Engineer: The target is a bacterial FeoA family protein: MVPLAMCKEGEKVVVKGITGGRGIRTRLEGLGIVPGTVMEVLKSGPGPVVVKINGSRVALGFGEAMKIYVEEGA
The starting antibody Fv is: VH: EVQLVESGGGLVKPGGSLRLSCAASGFTFSNSTMHWVRQTPEKRLEWVATIRSKSGSSYFPDSVKGRFTISRDNAKNSLYLQMNSLRAEDTAVYYCARAKTVKTPGGLDVMDVWGQGTTVTVSS VL: DIVMTQTPLSLSVTPGQPASISCKSSQRVDEIWDYTMLNWYLQKPGQSPQLLIYYVSNRASGVPDRFSGSGSGTDFTLKISRVEAEDVGVYYCMQFHGMSYTFGGGTKVEIK

Structure prediction before any mutation:
Amino acid sequence: MVPLAMCKEGEKVVVKGITGGRGIRTRLEGLGIVPGTVMEVLKSGPGPVVVKINGSRVALGFGEAMKIYVEEGA
Amino acid sequence: EVQLVESGGGLVKPGGSLRLSCAASGFTFSNSTMHWVRQTPEKRLEWVATIRSKSGSSYFPDSVKGRFTISRDNAKNSLYLQMNSLRAEDTAVYYCARAKTVKTPGGLDVMDVWGQGTTVTVSS
Amino acid sequence: DIVMTQTPLSLSVTPGQPASISCKSSQRVDEIWDYTMLNWYLQKPGQSPQLLIYYVSNRASGVPDRFSGSGSGTDFTLKISRVEAEDVGVYYCMQFHGMSYTFGGGTKVEIK
């Protein structure tokens, strides 16, 4: 299990969990980021991390991407 | 039964190199993240390396970054640690360990099985 | 850097009596979803470490119910309700943060 911010471009990952308070969890859930969500890393840090979720591109700050824990997708 | 067996330890001079091996059996090695953890003569446990099962992405603490390389051969159920530019502070018993997904929502991982260890001594 | 401090460094326990081991983290231990990333390991004499408790309070397979874990934030406790001879060894706490694992210095438990 690894922070999303530490993943390489092109990796397909599955969200395992989110660390942090209710505010960040609610915001990320609003973007469709919940345990079980499949994402493709389009751009990795340093700086903003860009992922693809269900055909949509989502940009995340490095700090936010460090709070999303993922594993290699099936 | 799940089994991890380390080998390749020995005596080496500072600045030298050593390659450790870990033979795995009793589980699907290709699906498991693997770790190396060492135990110093003072009995402190220190994480040394992690390698992911599919991508082969690797992670290290600053103390060994740039000197150690972790690799795996999923066809041979084998994990490796290449140690270069060895220092006296690298003297330890080296364990390999597997990650297991435990019964939690989201399927989080723990280091559940450790091998018996192999001893590395770095001394003049 | 994260520092994990265990107290006591050693303890000597009469068989059948309780034991308590403290683990304190220099910073709040991460919660991923609703799980706190704090585990306990036991290293029996001459053996490698074995998983005892994961995520604060969950017993690993085959671990007797006389072992229990608790705590939150920076302060965690492992308790043995009645120490037995097979419980001797060194107990370590560990936290996961970022992609790093940090162990406590260990607590030696022995029978008096």

Analyst: Every structure and binding effect discussed here is computed, not measured.

Engineer: Numbering each chain sequentially, heavy p.Gly106Asp changes a CDR-H3 glycine whose backbone hydrogen-bonds to target Lys16. Would it bind better or worse?

Analyst: Neither; it is predicted to be about the same, so the start remains our reference. Aspartate keeps that bond, which presumably needs no particular side chain.

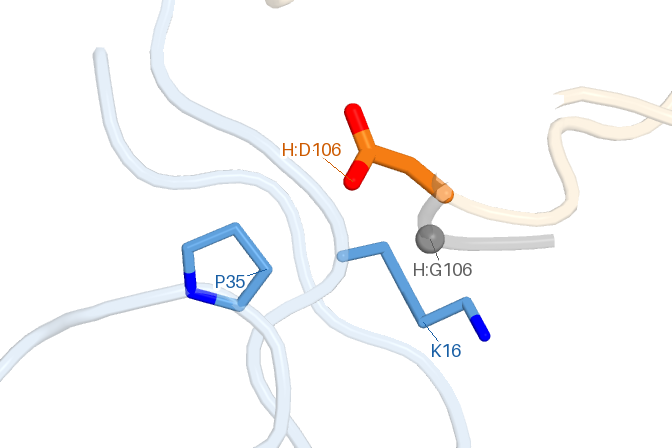
Heavy p.Gly106Asp, with the old residue gray, the new one orange, and target Lys16 and Pro35 blue. Only one of the repeated predictions is pictured each time, with dashes for its possible hydrogen bonds; the text goes by what most predictions agree on, which may be fewer bonds.

Engineer: Heavy p.Arg52Asn replaces a CDR-H2 arginine that touches target Val2 and Glu72 and forms salt bridges with Glu11 and Glu71. Does it retain, exceed or fall short of the reference's binding?

Analyst: It is predicted to exceed it and becomes the reference. Asparagine only grazes target Glu72, and heavy Ser53 and Lys54 lose bonds to that glutamate. However, heavy Tyr59 now hydrogen-bonds to it, and heavy Pro105 meets target Pro35. This rearrangement may outweigh the lost salt bridges.

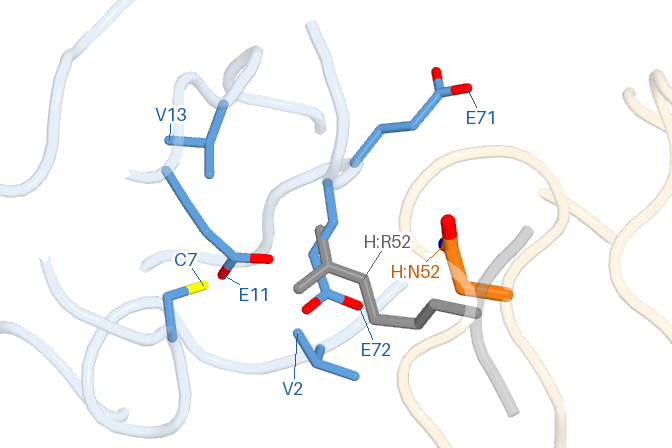
Heavy p.Arg52Asn with target Val2, Glu11, Glu71 and Glu72.

Engineer: Light p.Asp30Leu replaces a CDR-L1 aspartate hydrogen-bonded to target Tyr69. Upgrade or downgrade?

Analyst: A large predicted upgrade, and the new reference. Leucine rests against target Thr19 and Tyr69, while light Trp33 trades packing at target Arg25 and Glu29 for contacts with Lys16. The threonine methyl and tyrosine ring probably suit a nonpolar neighbor.

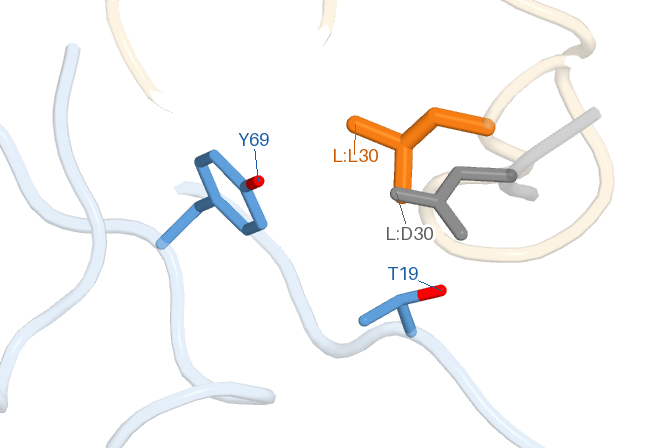
Light p.Asp30Leu with target Thr19 and Tyr69.

Engineer: Light p.Asp34Tyr changes the CDR-L1 salt-bridge partner of target Arg25. Stronger or weaker?

Analyst: Weaker, as modelled, so the reference stands. Tyrosine hardly reaches the arginine, and light Trp33 loses hold of target Lys16. A neutral ring seems a poor substitute for the charge pair.

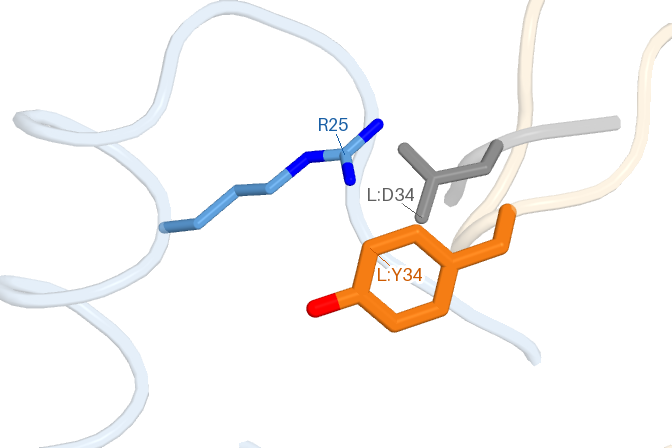
Light p.Asp34Tyr with target Arg25.

Engineer: Next is heavy p.Tyr59Asp/light p.Leu30Val. The CDR-H2 tyrosine touches target Val2 and hydrogen-bonds to Glu72; the leucine covers target Thr19 and Tyr69. Would this mutant bind better or worse?

Analyst: Far worse than the reference in the prediction, so neither mutation stays. Aspartate merely brushes target Val2 and loses the Glu72 bond, while valine keeps only Thr19. Light Trp33 also leaves target Lys16. Reduced nonpolar contact is a likely cause, but the two effects cannot be separated.

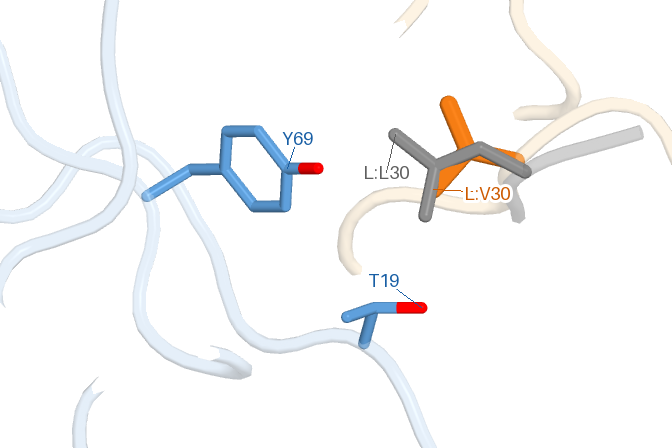
Light p.Leu30Val with target Thr19 and Tyr69.

Engineer: Light p.Phe96Gln removes a CDR-L3 ring lying against target Met1 and Tyr69. Does binding match, exceed or fall short of the reference?

Analyst: Computed binding falls far short. Glutamine keeps just a glancing contact with target Met1, and heavy Leu108 and light Trp33 both lose target Lys16. The ring probably fills a hydrophobic patch and steadies the nearby loops.

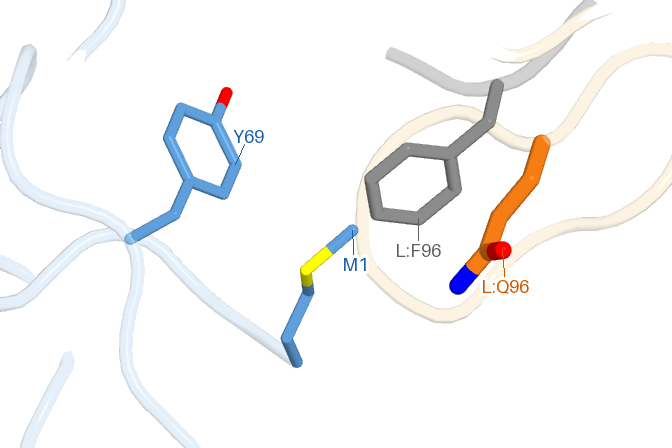
Light p.Phe96Gln with target Met1 and Tyr69.

Engineer: Light p.Trp33Leu shrinks a CDR-L1 residue touching target Lys16, Gly17, Ile18 and Pro35, with hydrogen bonds to Lys16, Ile18 and Arg25. Upgrade or downgrade?

Analyst: Neither; a predicted sideways move, so tryptophan stays. Leucine keeps the packing against target Gly17 and Pro35 and the backbone-to-backbone bond with Ile18. Those may be the contacts that matter most here.

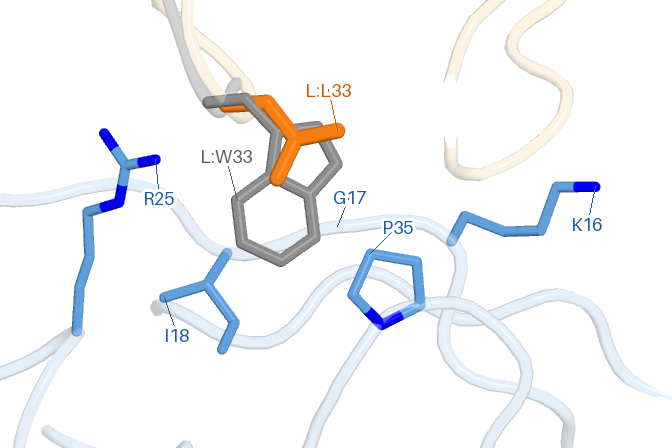
Light p.Trp33Leu with target Lys16, Gly17, Ile18, Arg25 and Pro35.

Engineer: Heavy p.Leu108Asp replaces a CDR-H3 leucine nestled against target Met1 and Lys16. Stronger or weaker?

Analyst: Much weaker, by prediction. Aspartate touches target Met1 and hydrogen-bonds to its backbone, but target Lys16 loses the leucine's packing and its bonds to heavy Gly106, heavy Gly107 and light Trp33. Burying a charge here probably unsettles the loop.

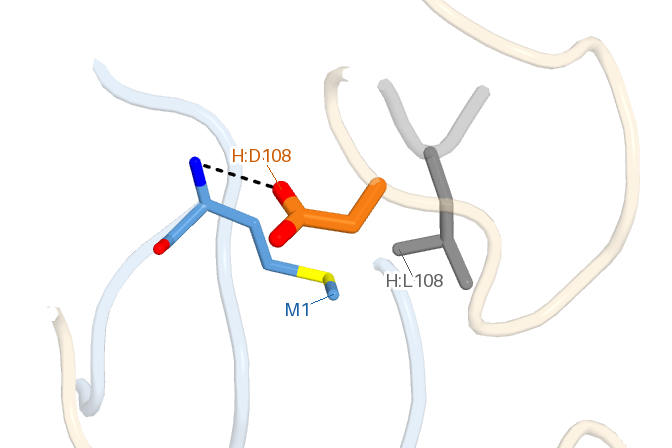
Heavy p.Leu108Asp with target Met1, the old binder overlaid on the new pose.

Engineer: Heavy p.Leu108Pro replaces that same leucine beside target Met1 and Lys16. Would it bind better or worse?

Analyst: Far worse in the model, so leucine remains. Proline contacts only target Met1, and heavy Gly106 and light Trp33 lose their bonds to target Lys16. Being nonpolar seems insufficient: both replacements lack leucine's reach to that lysine.

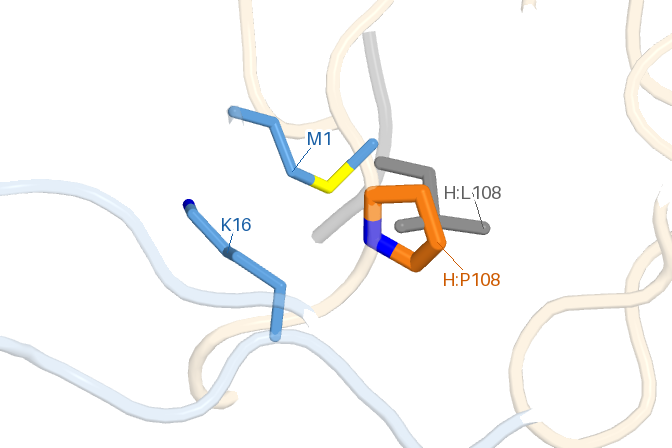
Heavy p.Leu108Pro with target Met1 and Lys16.

Engineer: Heavy p.Asp109Tyr changes a CDR-H3 aspartate with no lasting target contact. Does it retain, exceed or fall short of the reference's binding?

Analyst: It exceeds it in the prediction and is carried forward. Tyrosine lies against target Glu71 and hydrogen-bonds to both that residue and the Met1 backbone. It may also relieve repulsion, since the aspartate sits near target Glu71 in the starting design.

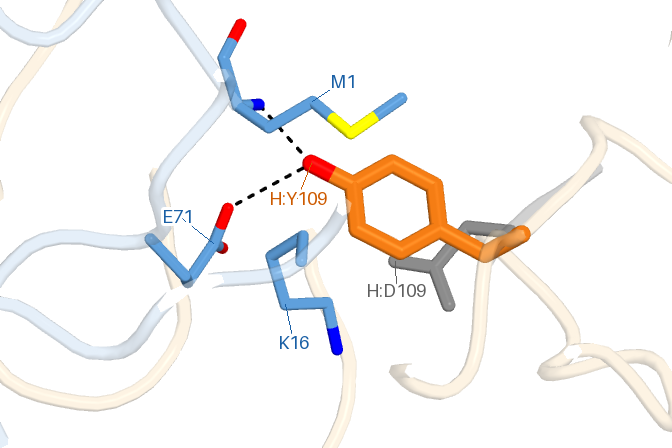
Heavy p.Asp109Tyr with target Met1, Lys16 and Glu71.

Engineer: Heavy p.Asn31Ser alters a CDR-H1 residue that makes no consistent contact with the target. Upgrade or downgrade?

Analyst: Neither; expected binding is about level, and the reference is unchanged. Serine does not engage the target either, which probably explains it.

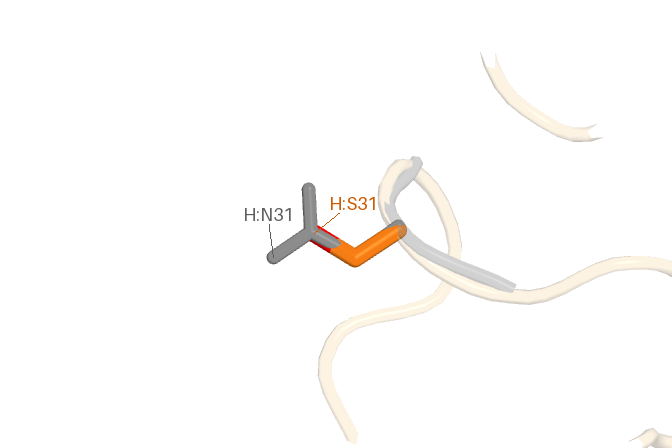
Heavy p.Asn31Ser, with no target residue near enough to show.

Engineer: Heavy p.Tyr109Phe takes the hydroxyl off the tyrosine bonded to target Met1 and Glu71. Stronger or weaker?

Analyst: Weaker, as computed, so tyrosine stays. Phenylalanine still leans on target Glu71 but makes neither hydrogen bond, suggesting that the hydroxyl adds something the ring alone cannot.

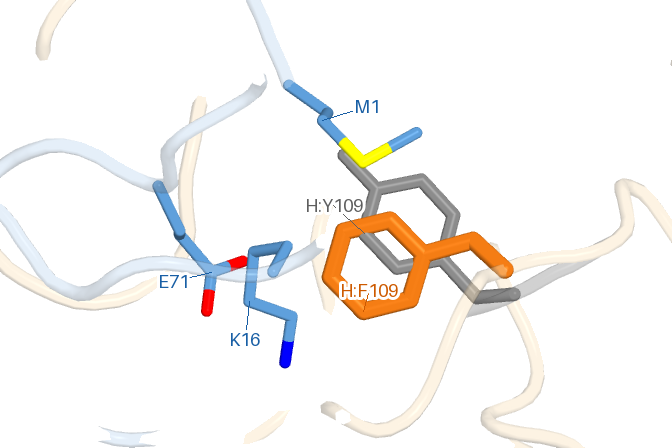
Heavy p.Tyr109Phe with target Met1, Lys16 and Glu71.

Engineer: Heavy p.Ser55Ile/p.Pro105Arg changes a CDR-H2 serine skimming target Glu72 and Gly73, and a CDR-H3 proline against target Pro35. Would this mutant bind better or worse?

Analyst: Better, by prediction, and it becomes the reference. Isoleucine settles against target Glu72 and Gly73. Arginine keeps the Pro35 contact and adds a salt bridge to target Glu29, though heavy Tyr109 loses its packing with target Glu71. Closer fit, charge pairing or both could explain the gain.

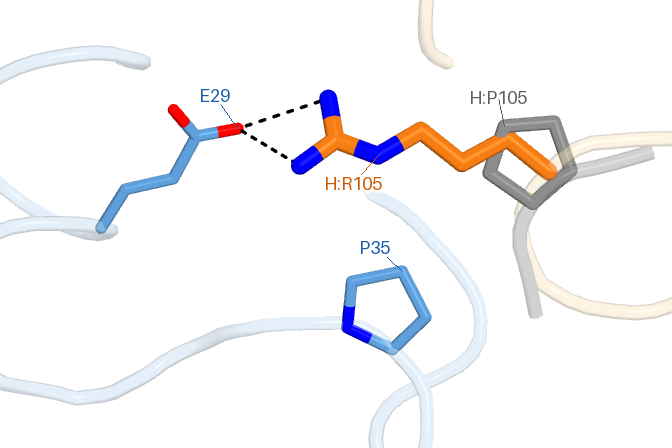
Heavy p.Pro105Arg with target Glu29 and Pro35.

Engineer: Heavy p.Tyr59Leu/light p.Phe96Pro replaces two rings, the first contacting target Val2 and Glu72, the second target Met1 and Tyr69. Does binding match, exceed or fall short of the reference?

Analyst: It is predicted to fall far short, so both rings stay. Leucine holds target Val2 without the Glu72 bond, and proline has no stable contact. Heavy Asn52, Ile55 and Tyr109 lose contacts too. The earlier glutamine mutant makes light Phe96 a plausible source of the loss, but either mutation could contribute.

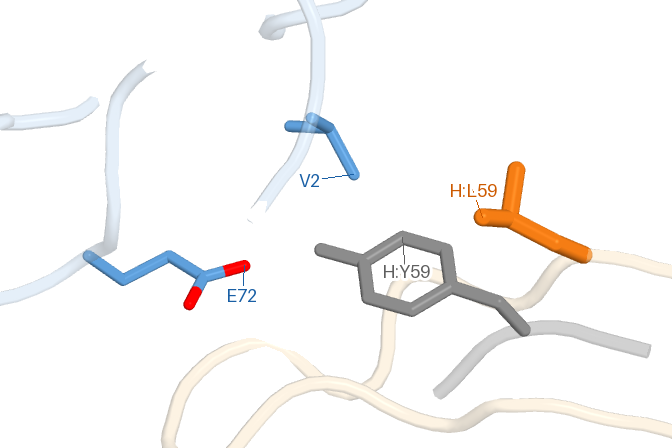
Heavy p.Tyr59Leu with target Val2 and Glu72.

Engineer: Heavy p.Arg105His replaces the arginine that pairs with target Glu29 and touches Pro35. Upgrade or downgrade?

Analyst: A large predicted downgrade. Histidine loses both contacts, and added packing by heavy Tyr109 does not compensate. Being shorter and mostly neutral, histidine probably cannot sustain the salt bridge.

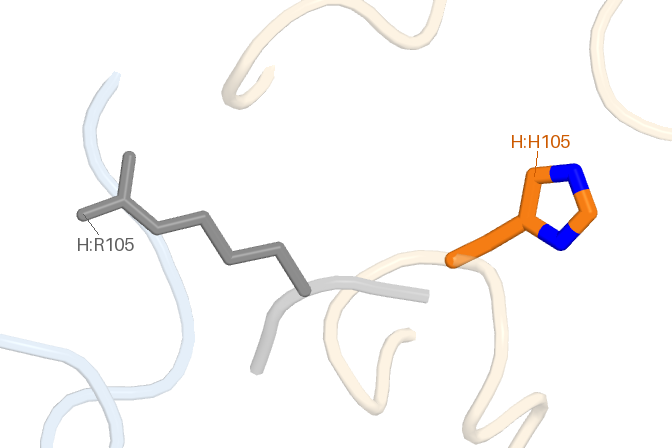
Heavy p.Arg105His, the old binder overlaid on the new pose, with no target residue near enough to show.

Engineer: Which design is best overall?

Analyst: The one carrying heavy p.Arg52Asn/p.Ser55Ile/p.Pro105Arg/p.Asp109Tyr and light p.Asp30Leu. It is predicted to bind far better than the start, with a confidently modelled interface. Its sequence is: VH: EVQLVESGGGLVKPGGSLRLSCAASGFTFSNSTMHWVRQTPEKRLEWVATINSKIGSSYFPDSVKGRFTISRDNAKNSLYLQMNSLRAEDTAVYYCARAKTVKTRGGLYVMDVWGQGTTVTVSS VL: DIVMTQTPLSLSVTPGQPASISCKSSQRVLEIWDYTMLNWYLQKPGQSPQLLIYYVSNRASGVPDRFSGSGSGTDFTLKISRVEAEDVGVYYCMQFHGMSYTFGGGTKVEIK

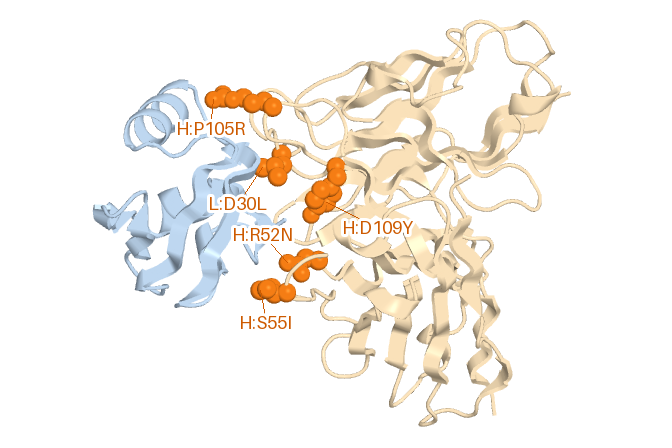
The whole final complex, with the target pale blue, the binder pale orange, and side chains that differ from the start as orange spheres.

Engineer: What does this target want from a binder?

Analyst: The predictions favor nonpolar cover over target Met1, Lys16, Thr19 and Tyr69, supplied by an aromatic ring at light 96 and leucines at heavy 108 and light 30. Light 33 accepts tryptophan or leucine, both keeping the backbone bond to target Ile18.

Around that patch, they favor tyrosines at heavy 59 and 109 that hydrogen-bond to target Glu72 and Glu71, and two charge pairs: heavy Arg105 with target Glu29, and light Asp34 with target Arg25. Salt bridges are not always preferred, since asparagine outperforms arginine at heavy 52. Isoleucine fits at heavy 55, though its separate contribution is unknown.

They argue against aspartate or proline at heavy 108, removing the light Phe96 ring or the heavy Tyr109 hydroxyl, and breaking either of those two charge pairs.